Q: A phenylalanine sits on a strand of this target, the bacterial large ribosomal subunit protein uL24, amid a mix of nonpolar and charged side chains. A nanobody is modelled against that surface.

The target sequence is: MRIKTGDTVVVISGKDRGKKGKVTQVFPTEDRVVVDGVNKMVKHLRSTQRGQKGQRIEFHGPIHVSNVMVADPKSGKPTRVRFTEQGEGEDKKKIRVAIGSETELE

The starting binder is: QWQLVESGGGLVQAGGSLRLSCTASGFSFSYHILGWYRQTAGNEREWVAFIINPSRIKYADSVKGRFTISRDNAKNTVYLQMNSLKPEDTAVYYCAAFQMFTPDSSWGQGTPVTVSS

Here is the predicted structure of the unmutated complex.
Amino acid sequence: MRIKTGDTVVVISGKDRGKKGKVTQVFPTEDRVVVDGVNKMVKHLRSTQRGQKGQRIEFHGPIHVSNVMVADPKSGKPTRVRFTEQGEGEDKKKIRVAIGSETELE
Amino acid sequence: QWQLVESGGGLVQAGGSLRLSCTASGFSFSYHILGWYRQTAGNEREWVAFIINPSRIKYADSVKGRFTISRDNAKNTVYLQMNSLKPEDTAVYYCAAFQMFTPDSSWGQGTPVTVSS
């Protein structure tokens, strides 16, 4: 999965199209992410015991990665991401690069 | 088949620490809000903490700063680290899992915690 926790992404489809937010959690095997401010949900949590008032919780539900793109660090606009290698030998590592600005992503 | 199992309860002196664990079998936590509740004798069950993801955690005022909830989805486990325990924390502690997209919920059988003065 190209998207990592901490990335800023732009929602490109669905009900939250146009929103920008930080990825707070990734689900690599399900191709889903949680983005701050995106896909707000409300849940009323209850005890199985009688009488206790439930908790009303607002949170951001996971969305499929096809609905988002990484925000280019320079332009703030949606960008595709490619991998490149940096270093040599045992120090070789993959880094992500925003295709538009050619800016490295963390 | 679908069950939550708490562990880590016991007897501890005031000021001490305990770490509760709760592991799911028969289902995955991936899309669940996880929480801890507690019940003292003769009282209603009260919520203690819940976690949706690392950026969305909430604590009851009575435990804030002393308890830490965390989750490890790879192990299907939710934890409650309880520090600076007080006699008032004595209760049976229950974990709960609430499905994000449906009204389904699951509860553990409870693990007793006793904090002596």

How are the edits judged?

A: Each edit's effect is inferred from how a model rates the interface it predicts, so structures and outcomes alike are computed rather than measured. Every edit is made on the running best, initially the starting binder.

Q: What happens with asparagine in place of the binder's Phe50, in CDR2?

A: The design ranks about the same, so Phe50 stays. Both side chains rest against target Ile57. Asparagine adds a hydrogen bond to target Gln55, as does binder Tyr37, but these bonds bring no net gain in the prediction.

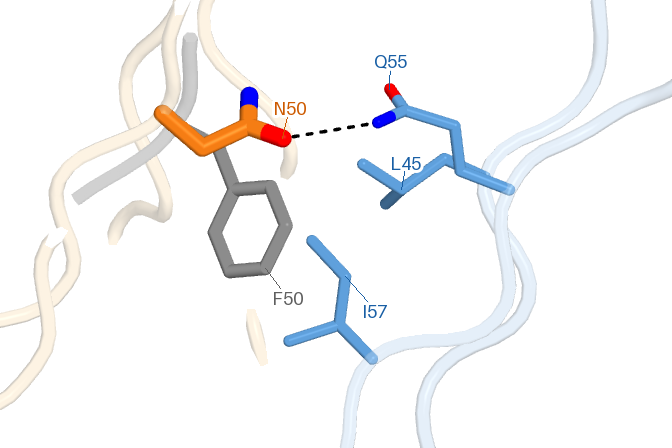
Asparagine in place of Phe50 near target Leu45, Gln55 and Ile57, with the old side chain gray, the new one orange and target residues blue. Throughout, dashed lines are the polar contacts of just the one model drawn; only those that persist from model to model count as bonds in the text.

Q: And arginine in place of Tyr31, in CDR1?

A: It is predicted to bind worse and is dropped. The tyrosine lies against target Phe27, Glu30, Arg32 and Pro62, and hydrogen bonds to Arg32. With arginine, the model finds no reliable placement. Losing the ring and bringing a positive charge near Arg32 are plausible causes.

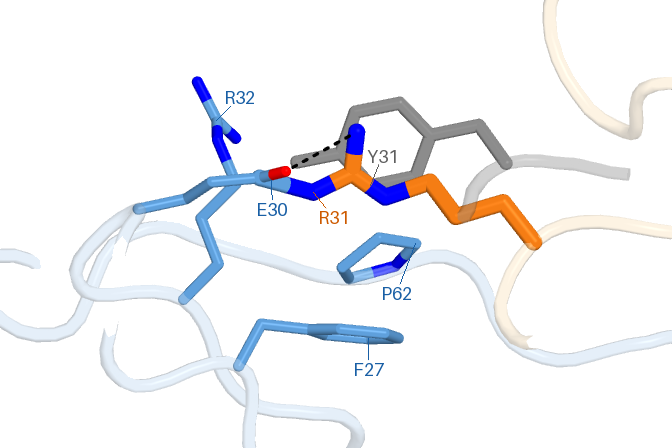
Arginine in place of Tyr31, with target Phe27, Glu30, Arg32 and Pro62.

Q: What about tryptophan in place of Ile33, also in CDR1?

A: That is a large predicted loss. Isoleucine fits against target Lys43 and Phe59, whereas the tryptophan design has no trustworthy structure. The double ring is probably too bulky for this space.

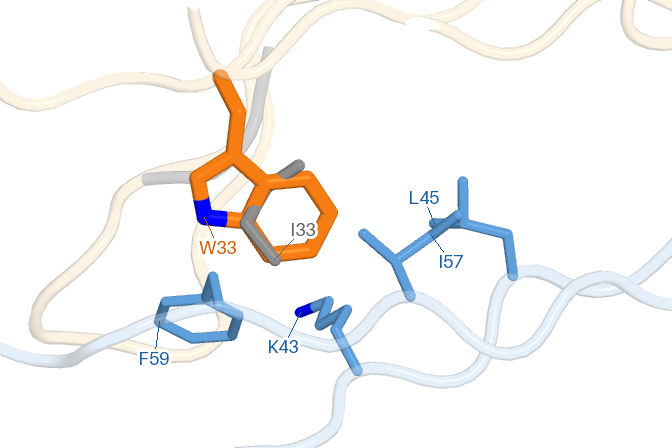
Tryptophan in place of Ile33, with target Lys43, Leu45, Ile57 and Phe59.

Q: How does leucine in place of Asn53, in CDR2, fare?

A: It comes out level, and Asn53 remains. Contact shifts from target Gln25 to the nonpolar Val34, while binder Ser30 loses touch with target Phe27. It looks like an even trade.

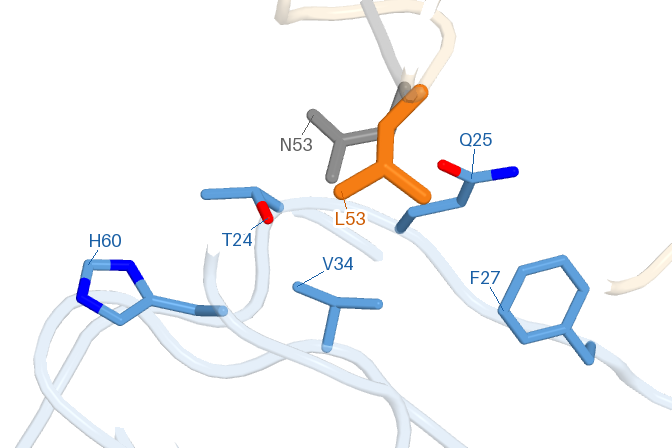
Leucine in place of Asn53, with target Gln25, Phe27 and Val34.

Q: And tyrosine in place of Phe98, in CDR3?

A: This design is predicted to bind better and becomes the running best. The ring still lies on target Leu45, and the added hydroxyl forms a hydrogen bond with the backbone of target Arg46. That bond likely explains the gain, which comes even though binder Phe50 loses contact with target Ile57.

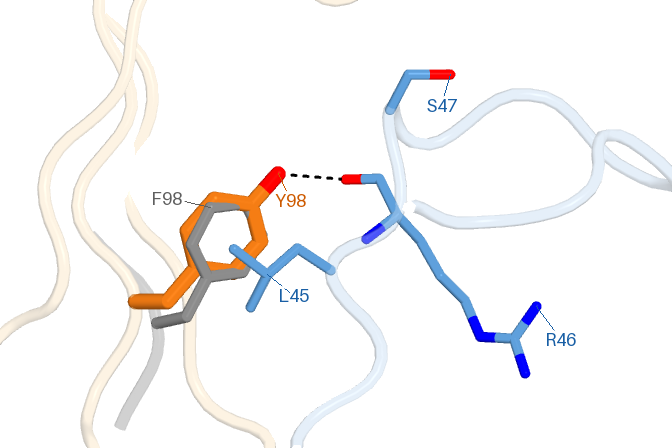
Tyrosine in place of Phe98, with target Leu45, Arg46 and Ser47.

Q: What does asparagine in place of Arg56, in CDR2, do?

A: The ranking hardly moves, so Arg56 stays. Either residue hydrogen bonds to the backbone of target Glu58, suggesting that the positive charge is dispensable. A new bond from binder Arg45 to target Thr48 makes no evident difference.

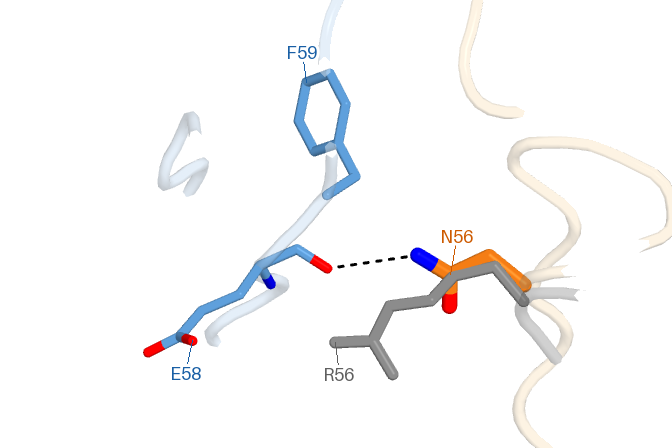
Asparagine in place of Arg56, with target Glu58 and Phe59.

Q: What about leucine in place of Phe50?

A: It ties with the running best and is not kept. Phe50 now touches target Leu45 and Gln55, and leucine keeps only Leu45. Binder Ile33 also loses contact with target Lys43 and Leu45. Even so, the prediction holds, so the ring at position 50 seems optional.

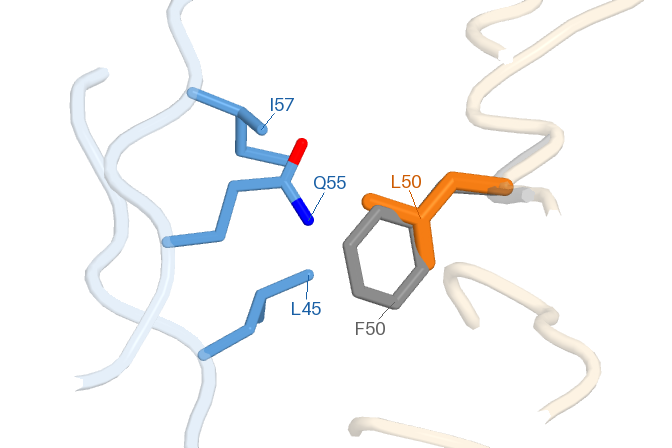
Leucine in place of Phe50, with target Leu45, Gln55 and Ile57.

Q: And isoleucine in place of Thr102, in CDR3?

A: Predicted binding is essentially unchanged, and Thr102 remains. This position hydrogen bonds to target Lys43 through its own backbone, which isoleucine does too.

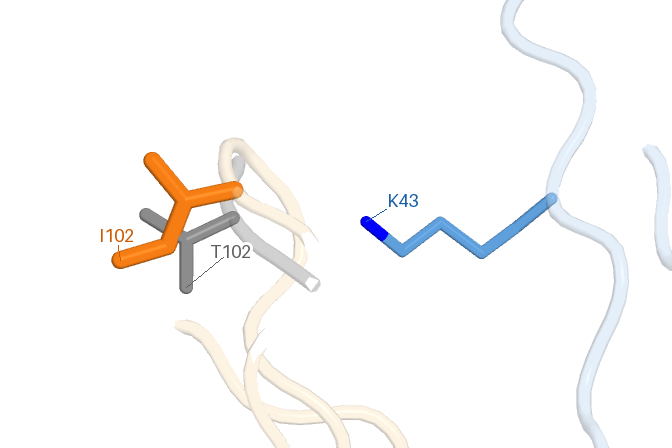
Isoleucine in place of Thr102, with target Lys43.

Q: How does phenylalanine in place of Ile33 compare?

A: It ranks lower. In the running best, isoleucine nestles among target Lys43, Leu45, Ile57 and Phe59. Phenylalanine gives up Leu45. Further away, binder Tyr98 loses its bond to target Arg46, and binder Tyr37 and Trp107 come off target Ser47. As with tryptophan, size is the likely problem, with the ring perhaps nudging the neighboring interface apart.

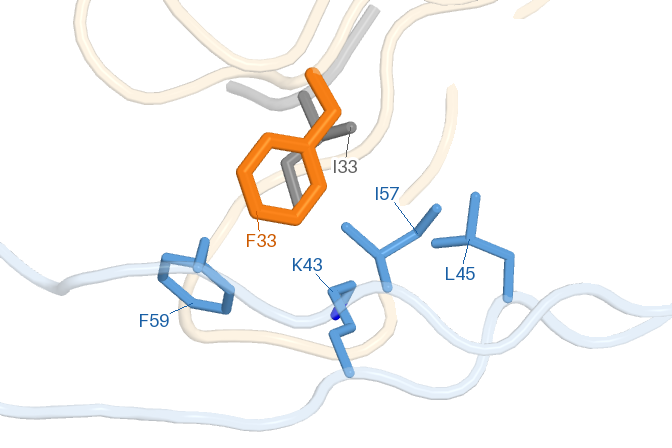
Phenylalanine in place of Ile33, with target Lys43, Leu45, Ile57 and Phe59.

Q: What happens with histidine in place of Tyr98?

A: The design is expected to be a weaker binder. Histidine still meets target Leu45 but makes no bond to the backbone of target Arg46. Its ring nitrogens presumably cannot reach as far as the tyrosine hydroxyl.

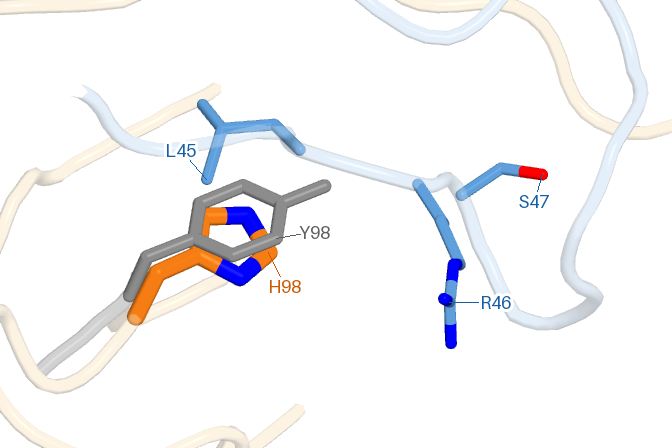
Histidine in place of Tyr98, with target Leu45, Arg46 and Ser47.

Q: And leucine in place of Arg56?

A: There is no clear predicted gain or loss, so the running best stands. The hydrogen bond to the backbone of target Glu58 gives way to nonpolar contact with target Phe59, and one may offset the other.

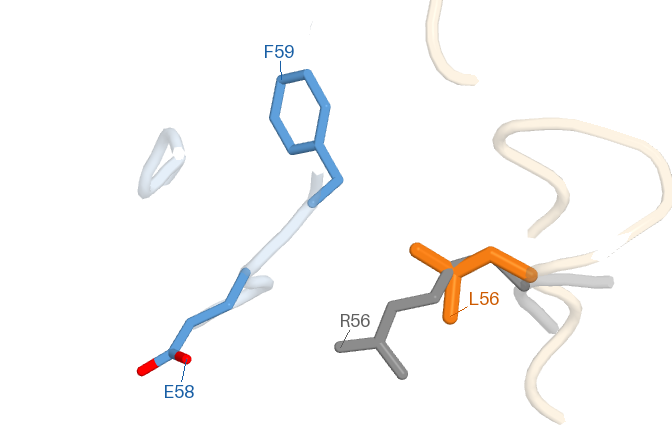
Leucine in place of Arg56, with target Glu58 and Phe59.

Q: What about valine in place of Phe101, in CDR3?

A: It comes out behind in the prediction. Phenylalanine spans target Met41 and Pro62, while the short valine only grazes Met41. This nonpolar patch appears to need a longer reach, and renewed contact between binder Phe50 and target Ile57 does not make up for it.

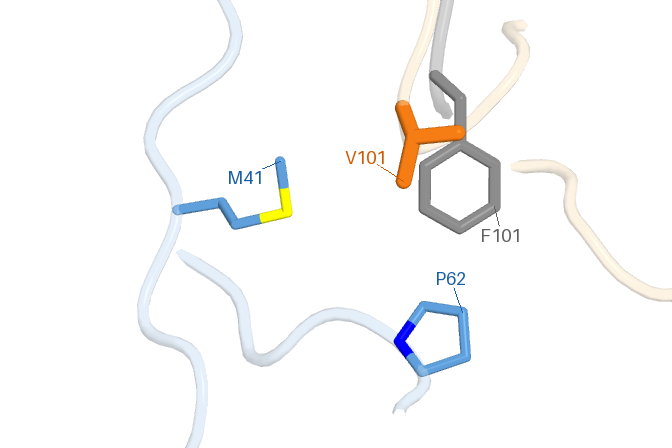
Valine in place of Phe101, with target Met41 and Pro62.

Q: How does leucine in place of Tyr98 fare?

A: It is predicted to bind far worse. The modelled complex is too uncertain to read contacts from. Leucine has neither the hydroxyl that bonds to target Arg46 nor a flat ring to lay on target Leu45. Since histidine costs less, the ring itself probably matters.

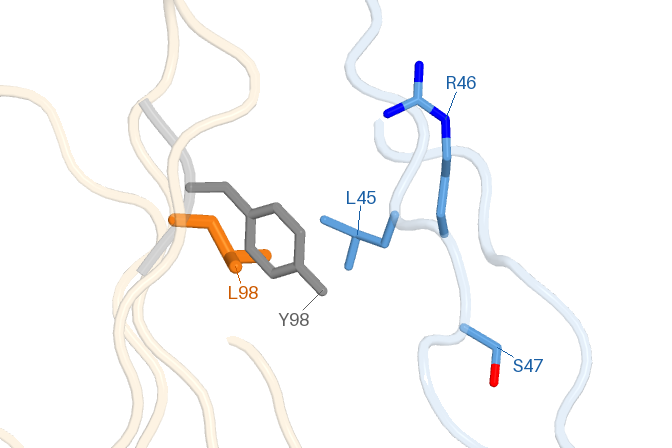
Leucine in place of Tyr98, with target Leu45, Arg46 and Ser47.

Q: And tryptophan in place of Tyr31?

A: That gives a predicted loss. Tryptophan keeps the tyrosine's contacts with target Glu30, Arg32 and Pro62 and adds a hydrogen bond to Glu30, but it leaves target Phe27. Sitting against that aromatic ring may be worth more than the added bond.

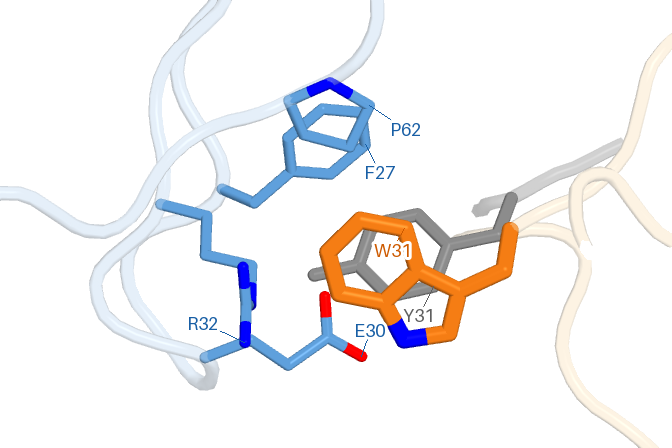
Tryptophan in place of Tyr31, with target Phe27, Glu30, Arg32 and Pro62.

Q: What does lysine in place of Phe50 do?

A: The design ranks far lower. Phenylalanine lies against target Leu45 and Gln55, but with lysine no dependable arrangement emerges. Because asparagine and leucine are both tolerated, the likelier cause is a charge buried beside nonpolar surface, rather than the missing ring.

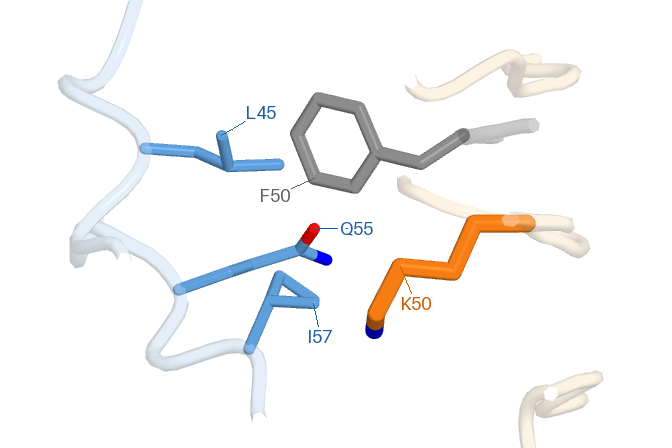
Lysine in place of Phe50, with target Leu45, Gln55 and Ile57.

Q: What about tryptophan in place of Pro103, in CDR3?

A: It is predicted to bind worse. Proline merely brushes target Lys43, while tryptophan presses on target Lys43, Leu45 and Phe59. Other contacts appear too, including binder Phe101 with target Phe27. However, binder Ile33 loses target Lys43 and Leu45, and binder Tyr31 loses target Pro62. The large ring seems to compete with existing packing, and removing proline may also loosen the loop.

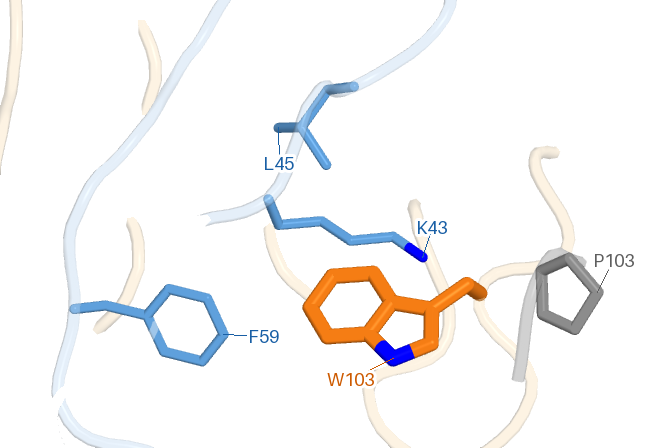
Tryptophan in place of Pro103, with the old binder laid onto the new pose beside target Lys43, Leu45 and Phe59.

Q: And valine in place of Ile52, in CDR2?

A: It comes out ahead in the prediction and joins Tyr98 in the running best. Valine is one carbon smaller and touches the same target residues, Ile57 and Phe59, so its own contacts do not explain the gain. Binder Lys58 gains a hydrogen bond to the backbone of target Arg56, which may mean that this region settles differently.

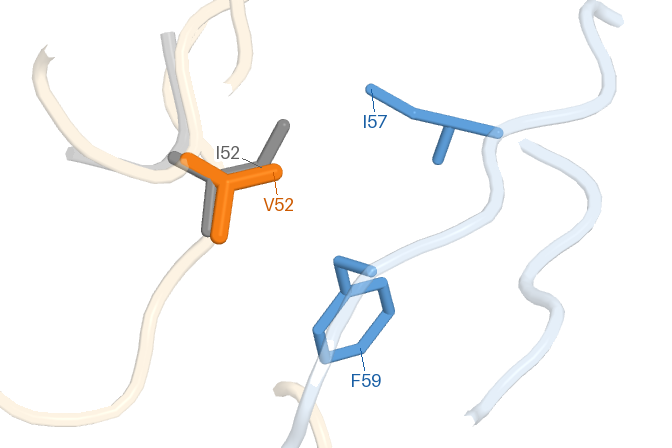
Valine in place of Ile52, with target Ile57 and Phe59.

Q: What happens with tyrosine in place of Ser55 and tryptophan in place of Arg56, both in CDR2, together with tryptophan in place of Met100 in CDR3?

A: The design is expected to be a stronger binder, and all three edits are carried forward. Ser55 has no consistent partner, whereas Tyr55 reaches target Thr5, Lys22 and Thr24. Trp56 keeps the arginine's contact with target Ile57 and its bond to the backbone of target Glu58, and adds target Phe59. Met100 touches only Phe59, while Trp100 spreads over target Phe27, Val34, Phe59, Gly61 and Pro62.

Elsewhere, target Ile57 trades binder Val52 for binder Ile33, and binder Arg45 meets target Thr48. Binder Ser30 leaves target Phe27, and binder Lys58 loses a bond to target Gln55. Broader aromatic coverage of the target plausibly drives the gain, but no single edit can take the credit.

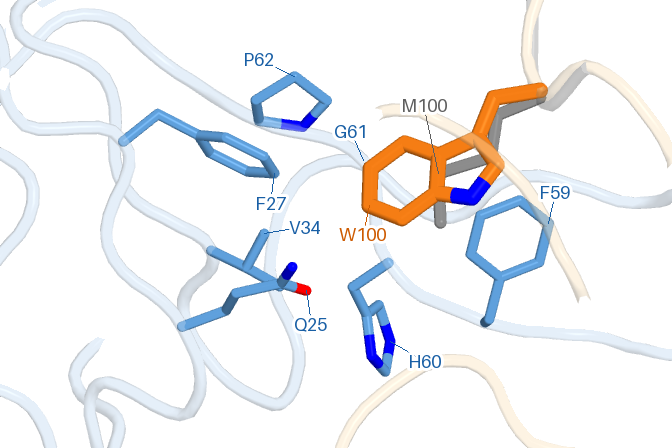
Tryptophan in place of Met100, with target Phe27, Val34, Phe59, Gly61 and Pro62.

Q: Which design ranks highest overall?

A: The one combining Val52, Tyr55, Trp56, Tyr98 and Trp100. It is predicted to bind far better than the start, with moderate confidence in the modelled interface.

Its sequence is: QWQLVESGGGLVQAGGSLRLSCTASGFSFSYHILGWYRQTAGNEREWVAFIVNPYWIKYADSVKGRFTISRDNAKNTVYLQMNSLKPEDTAVYYCAAYQWFTPDSSWGQGTPVTVSS

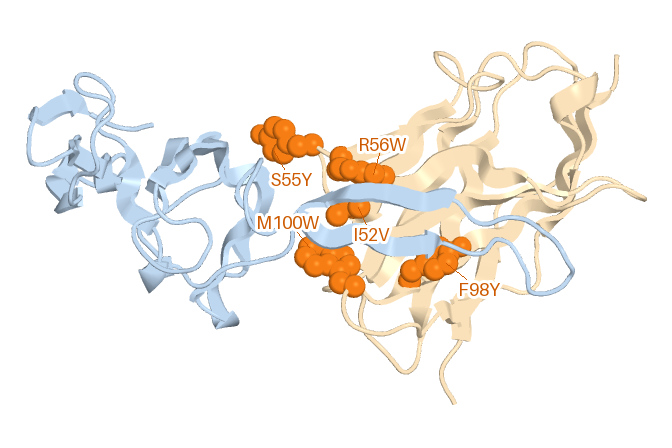
The whole final complex, with the target pale blue, the binder pale orange and the side chains that differ from the start as orange spheres.

Q: So what does this target want from a binder?

A: The predictions favor nonpolar and aromatic side chains covering target Leu45, Ile57 and Phe59 and the nearby Phe27, Met41 and Pro62, supported by hydrogen bonds to the target's backbone. On the binder, they favor tyrosine at 98 for its ring and hydroxyl, tyrosine at 31, a side chain with phenylalanine's reach at 101, and compact branched residues, isoleucine at 33 and valine at 52. Tyr55, Trp56 and Trp100 are favored as a set. Positions 53 and 102 tolerate the nonpolar replacements tried, and position 50 accepts the uncharged ones.

The predictions disfavor aromatic bulk at 33, tryptophan at 31 or 103, positive charge at 31 or 50, and smaller side chains at 98 or 101. Added bulk seems to pay where it reaches open target surface, and to cost where it crowds residues that already fit.